Editing a minibinder against a Desulfitobacterium sensory transduction regulator

The target is a sensory transduction regulator from Desulfitobacterium, or possibly one domain of it.

Target sequence: MANHRRKIEEILDSEGWSYRKTERDIRLIASFGAHKWKMNLHCTDKGHVSCWAAYPWPVPENRRSSLLAGLNELNLQQQRGCFLFSPAHGKVLYRCGVQILDDYASYEAIRDLLLTGAALTEVNWNPVYRLIFGINEEAAHSRLTEEVNHGE

The starting binder is a 68-residue minibinder with three helices: DDEDKERYKKEMEIKKEALEVLKKFAETDPEAKEVYDADKKLYEEYKKKGRFYSSFFTREQALAQAAQ

Predicted starting complex, target first:
């Protein structure tokens, strides 16, 4: 619904964020310290709002299998949202969503979604980096976890 | 101390390897070129400082934000 999307734009304006609109989503560049990354907000007619963040690093094909195992372990620790590998983008994404039910809740929920999504993306910057480029640590962890889970 | 020095050494090796990977992507993709240039600059800064800091949030602050 254009109503929810317009409210998101008002929040971004109020918070001082620079963004660009497309037919489908709202696009912005988040920046914390030396880290910069793309973020997208998408809103459906029924008030489902999703926040997507993209880590900037392309993932080499030979890292994809171990990366997926590492992302699963990372996701087990998350209270909100999840980290995903996108084959179409060749990158790790973070996604979180919220359902908006009324105008007041929609403002606070959208603001919370944006700020928490950005904060969680930043907090996990080095962990995700290590999952993509760290060769032995995450693979060893995944093997130990798999062995414990399967027991005797 | 020794564990901190070893952790730093491991992280710097990962970053060096990541730069080699990113450099290859940068040869054909302008977006990857920007990523490579930014990460290379950060790598050199970390190497000079001898530690990793590039985040405005601490982990504790970010978790507190997410828990509200």
């Amino acid at each position: 619904m254009a109503n929810h999307r317009r409210k998101i734009e008002e929040i971004l304006d109020s918070e001082g964020w620079s963004y660009r609109k497309t037919e489908r989503d709202i696009r912005l560049i988040a920046s914390f310290g030396a880290h910069k990354w793309k973020m997208n907000l998408h809103c459906t007619d029924k008030g489902h709002v999703s926040c997507w963040a993209a880590y900037p690093w392309p993932v080499p094909e030979n890292r994809r299998s171990s990366l997926l195992a590492g992302l699963n372990e990372l996701n087990l620790q998350q209270q909100r949202g999840c980290f995903l590998f996108s084959p179409a983008h060749g990158k790790v994404l973070y996604r979180c969503g919220v359902q908006i039910l009324d105008d007041y809740a929609s403002y606070e929920a959208i603001r919370d979604l944006l700020l928490t999504g950005a904060a969680l993306t930043e907090v996990n910057w080095n962990p995700v980096y290590r999952l993509i480029f760290g060769i032995n640590e995450e693979a060893a962890h995944s093997r130990l976890t798999e062995e414990v889970n399967h027991g005797e | 101390d020794d564990e901190d020095k070893e952790r730093y050494k491991k992280e710097m090796e990962i970053k060096k390897e990541a730069l080699e990977v990113l450099k290859k992507f940068a040869e054909t993709d302008p977006e990857a070129k920007e990523v490579y240039d930014a990460d290379k600059k950060l790598y050199e800064e970390y190497k000079k400082k001898g530690r990793f800091y590039s985040s405005f949030f601490t982990r504790e602050q970010a978790l507190a934000q997410a828990a509200q």

The site combines helical, strand and loop surfaces of the target. At the start, binder helix 1 runs along the target's Y129, R130 and F133 and reaches the loop prolines P58 and P60. Helix 2 meets target P56, W57, K38 and K91, while the following loop and helix 3 lie against target F32, A119 and V123. All structures here, and all verdicts on whether an edit strengthens, weakens or maintains binding, come from computation rather than experiment. Each mutant is made from the best design so far and compared with it.

The first mutant, I14T with L22D, ranks worse than the start. Binder I14 lies against target Y129, R130, F133 and G134, and binder L22 against target P58 and F133. The mutant cannot be placed reliably, so its contacts are unknown. Both edits put polar groups on a largely nonpolar patch, and either could be responsible.

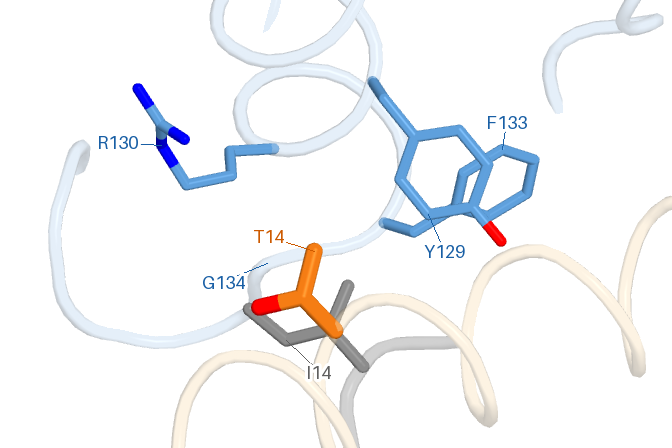
I14T, overlaid on the earlier pose near target Y129, R130, F133 and G134, with the old side chain gray, the new one orange and target residues blue. Here and below, any dashes link polar atoms that lie close in one sampled model; the text counts only contacts that most of the models share.

I14F with S54N also scores below the start, again with an uncertain pose. Phenylalanine keeps position 14 hydrophobic, but its rigid ring may not fit the space isoleucine occupies. Binder S54 only grazes target H35 and E122, though its replacement could contribute too.

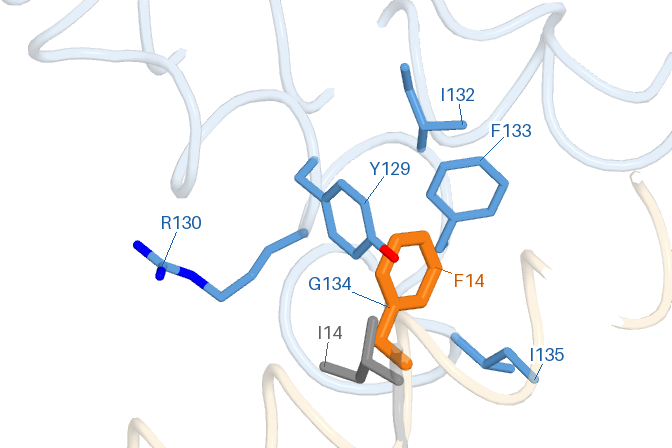
I14F, overlaid on the earlier pose near target Y129, R130, F133 and G134.

V21Y with L63R is predicted to be beneficial, and both edits are kept. Where valine reaches only target F133, tyrosine also covers target P58 and P60, and aromatic rings generally sit well against proline. Binder R63 merely brushes target Q79, where leucine had no lasting contact. Elsewhere, the backbone of binder F56 and F57 gains hydrogen bonds to target E122, while binder F25 loses target P60 and binder E31 loses its salt bridge to target K91. The tyrosine looks the likelier contributor, but it is not isolated here.

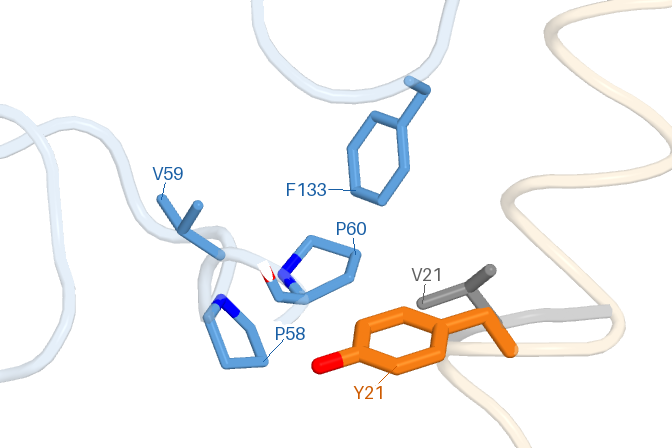
V21Y beside target P58, V59, P60 and F133.

With I14M and R59K, predicted affinity rises again, and this becomes the best design so far. Methionine touches target Y129, F133 and G134 as isoleucine does, and recovers R130, which had slipped out of contact. Its flexible, unbranched chain may follow this surface more closely. Binder K59 rests on target V123, which arginine only skimmed. Binder Y21 also gains a hydrogen bond to the backbone of target P58, although the binder loop's hydrogen bonds to target E122 disappear.

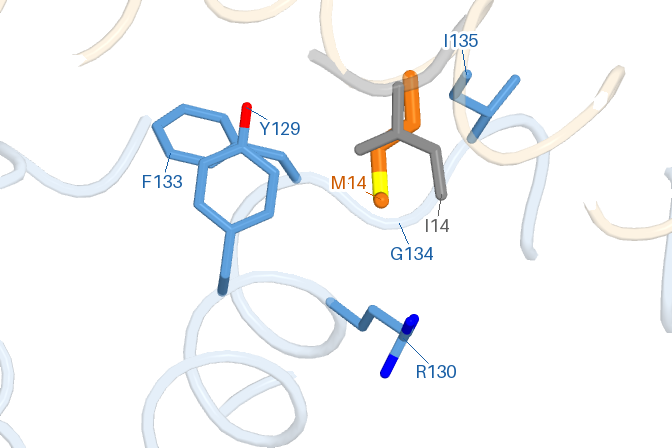
I14M among target Y129, R130, F133, G134 and I135.

L22Q with D39N ranks far worse. Before the edits, binder L22 nestles against target W57, P58 and F133, and binder D39 hydrogen-bonds to W57. Afterwards there is no dependable pose. Glutamine brings a polar amide among rings, and asparagine removes a charge that probably strengthens the hydrogen bond, so both sides of the W57 contact may suffer.

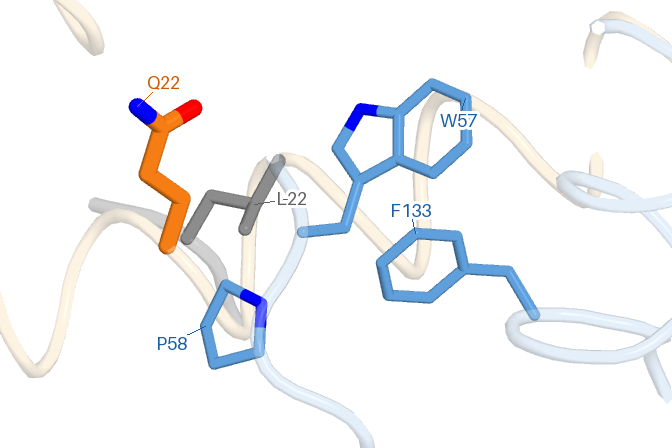
L22Q, overlaid on the earlier pose near target W57, P58 and F133.

Predicted binding is weaker for Y21V with Q65E. Valine still touches target P60 and F133, but gives up both the contact with P58 and the hydrogen bond to its backbone. The pose shifts, and binder F25 and E31 regain target P60 and K91 respectively, evidently without compensating. Neither residue at binder position 65 makes a lasting contact, which points toward the lost tyrosine, although the added charge cannot be excluded.

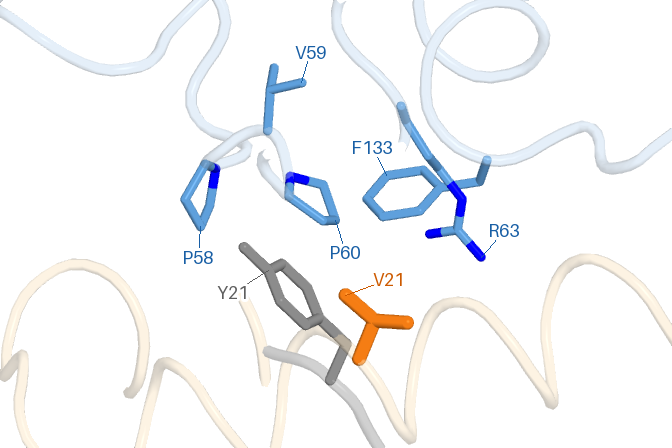
Y21V beside target P58, P60 and F133.

Y8F alone scores above the best design so far and is carried forward. Neither ring holds a steady contact with the target. The pose shifts and binder A62 gains contact with target A119, so removing the hydroxyl may act indirectly, through how the binder's helices settle. Direct contacts do not explain this result.

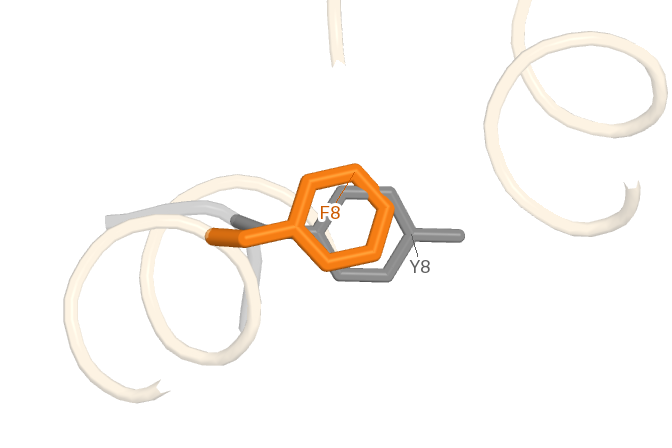
Y8F, with no target residue near enough to be drawn.

D39Q with R63L is predicted to be strongly deleterious, and the complex can no longer be modelled with confidence. Binder R63 is by now only glancing off target L115, whereas binder D39 holds the hydrogen bond to target W57. Glutamine can accept such a bond, but it is longer and uncharged. That makes position 39 the likelier cause, without clearing position 63.

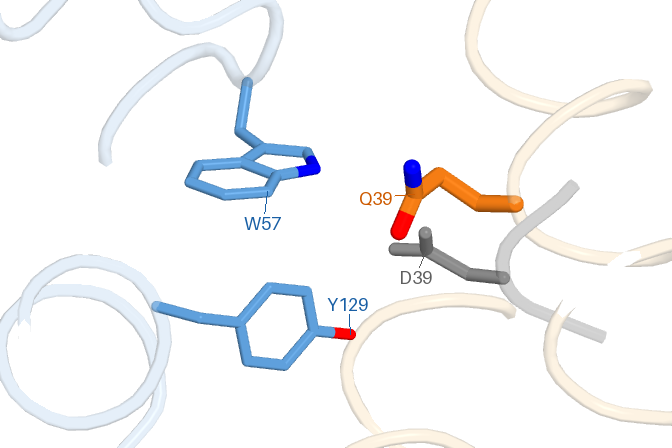
D39Q beside target W57 and Y129.

F25I with Q65I ranks better, and both edits stay. Binder I25 keeps the phenylalanine's contact with target P58. Binder Q65 hardly reaches target S31, but I65 settles against target L115 and T116, giving helix 3 a nonpolar foothold. The pose shifts, so that binder F56 gains target F32 and G33 and a backbone hydrogen bond to E122. In exchange, binder L22 leaves target W57 and F133, and binder L42 leaves target A34. The gain may come from this reseating as a whole.

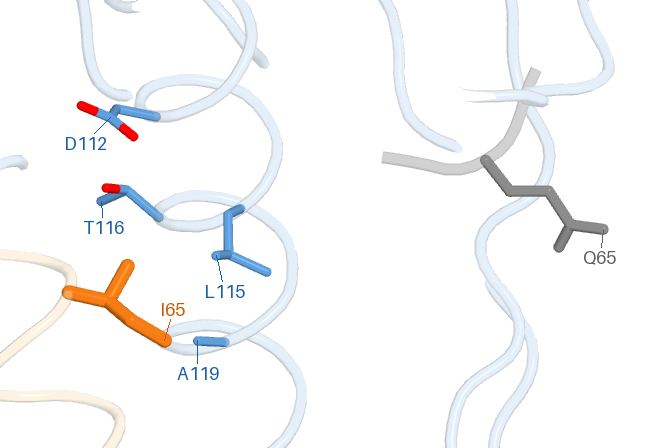
Q65I near target D112, L115, T116 and A119, with the old binder overlaid on the new pose.

Predicted affinity falls sharply with F57L and K59M. Binder F57 spans target F32, L115, A119 and E122 and hydrogen-bonds to E122 through its backbone. Leucine picks up target V123 but loses L115 and that bond. Binder F56 loses its own bond to E122, and binder I65 lets go of target T116. Methionine at 59 contacts target V123 more fully than lysine does, so the contacts suggest that the smaller side chain at 57 unseats the loop.

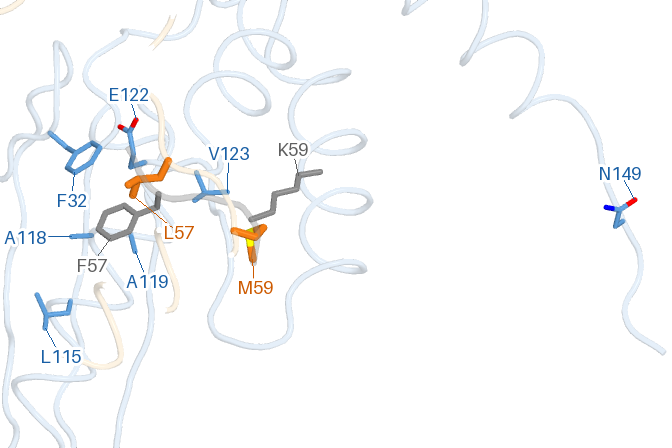
F57L and K59M near target F32, L115, A119, E122 and V123.

E11W with Y21K scores far below the best design so far and yields no trustworthy pose. Tryptophan cannot replace the salt bridge between binder E11 and target R130. Lysine at 21 removes the ring that covers target P58, P60 and F133 and puts a charge there. Either loss could be costly.

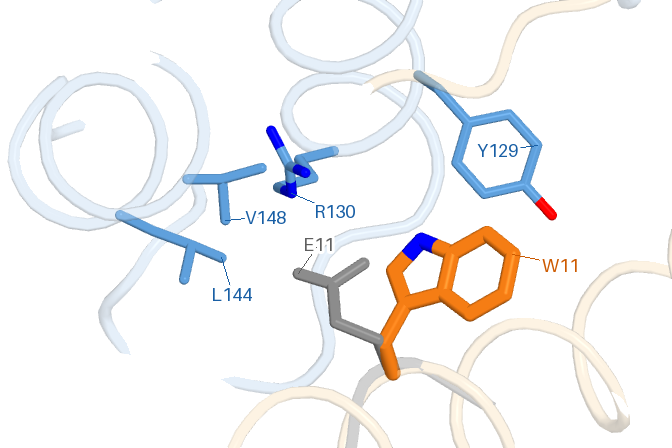
E11W, overlaid on the earlier pose near target Y129 and R130.

For A18F with D39L, predicted binding is much weaker, and the binder's placement is again uncertain. Binder A18 sits against target F133, where there may be little room for another ring. Leucine at 39 cannot form the side-chain hydrogen bond to target W57. Every replacement of D39 so far accompanies a large drop, though always alongside another edit.

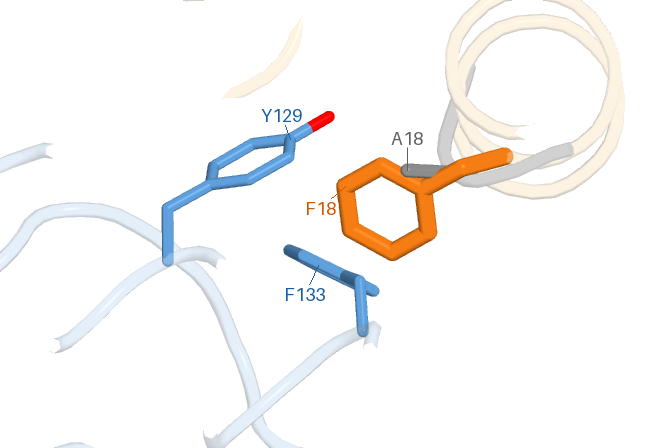
A18F, overlaid on the earlier pose near target Y129 and F133.

I25F with I65A ranks far worse. Phenylalanine at 25 touches target P58 just as isoleucine does, but alanine at 65 loses target L115 and only skims D112 and T116. The pose shifts, restoring the contacts of binder L22 with target W57 and binder L42 with target A34, while binder F56 loses target G33 and E122. This partly undoes the earlier reseating and suggests that I65 helps hold that end in place.

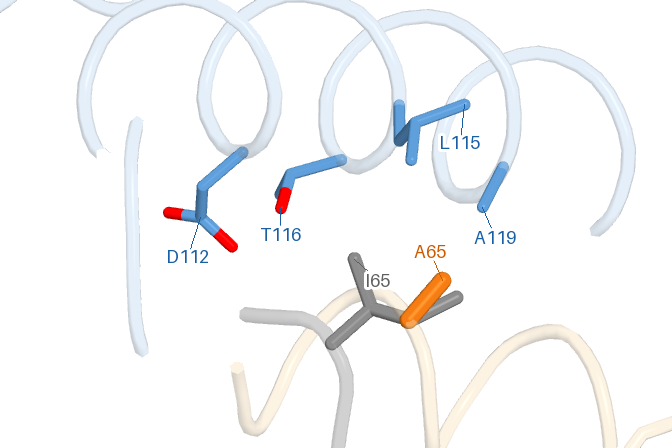
I65A near target D112, L115, T116 and A119.

M14V with K59R is predicted to be roughly neutral, and is not adopted. Valine keeps target F133 and reaches I135, but loses Y129, R130 and G134. Arginine at 59, like lysine, makes only light contact around target V123. The contacts do not explain why so little changes, and the two edits may offset each other.

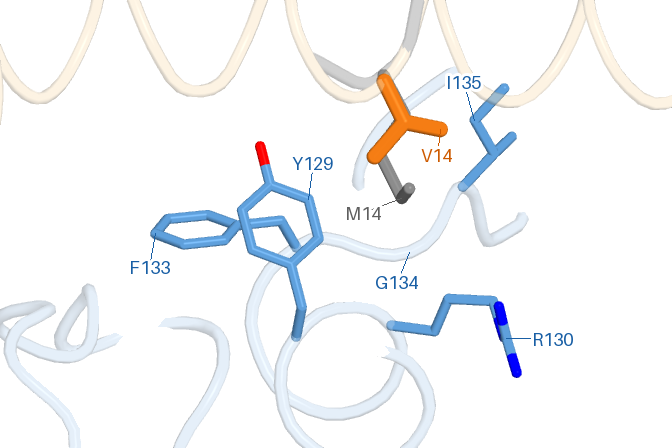
M14V among target Y129, R130, F133, G134 and I135.

M14L with E31L scores far lower, with no reliable pose. Leucine at 31 removes the binder's salt bridges to target K38 and K91. Leucine at 14 stays nonpolar, but branches differently from isoleucine or valine and may fit poorly beside target F133. The two effects cannot be separated.

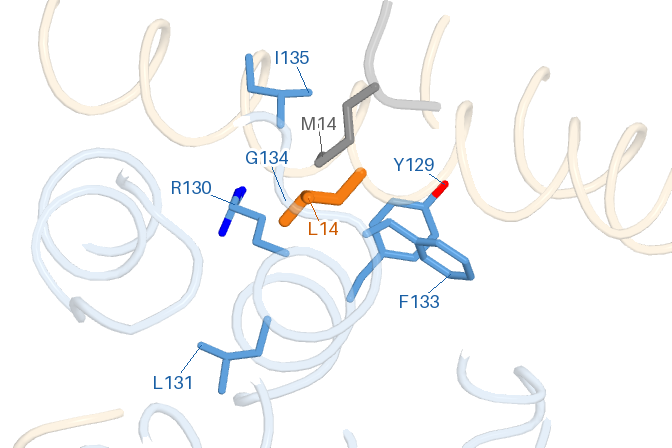
M14L, overlaid on the earlier pose near target Y129, R130, F133 and G134.

M14Q on its own is predicted to be strongly deleterious, and its pose is uncertain. Glutamine has about the reach of methionine, so the likely problem is a polar amide where methionine lies against target Y129, R130, F133 and G134.

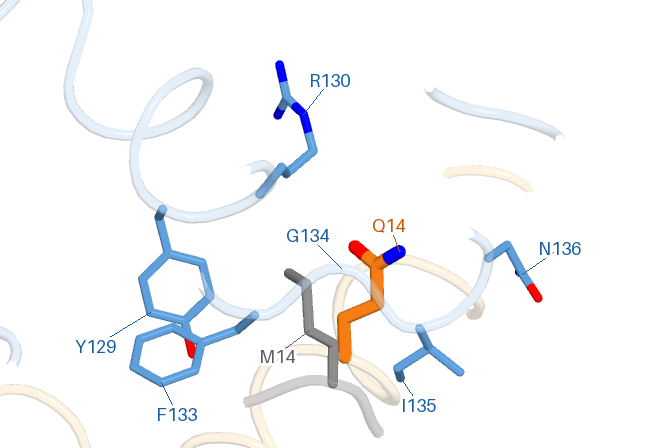
M14Q among target Y129, R130, F133, G134 and I135.

The best design overall carries Y8F, I14M, V21Y, F25I, R59K, L63R and Q65I. It ranks far better than the start, and its interface is predicted with confidence.

Final sequence: DDEDKERFKKEMEMKKEALEYLKKIAETDPEAKEVYDADKKLYEEYKKKGRFYSSFFTKEQARAIAAQ

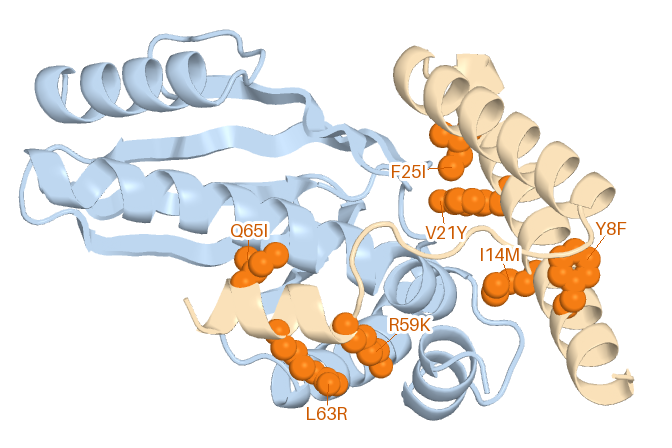
The whole final complex, with the target pale blue, the binder pale orange and side chains that differ from the start as orange spheres.

Against this target, the predictions favor a nonpolar face on binder helix 1. Position 14 takes methionine against target Y129, R130 and F133, with isoleucine or valine apparently tolerated. Position 21 favors tyrosine, covering target P58 and P60 and hydrogen-bonding to the backbone, with a small residue at 18 and aliphatic ones at 22 and 25. At the other end, the favored design has binder F56 and F57 against target F32, their backbone bonded to target E122, and binder I65 against target L115 and T116.

The predictions also favor keeping the binder's acidic contacts: E11 with target R130, E31 with target K38 and K91, and D39 with target W57. They argue against removing these, against polar side chains at 14 or 22, rings at 14 or 18, and smaller residues at 21, 57 or 65. Most of this rests on paired edits, so the clearest single interface lesson is that position 14 is predicted to want a nonpolar side chain.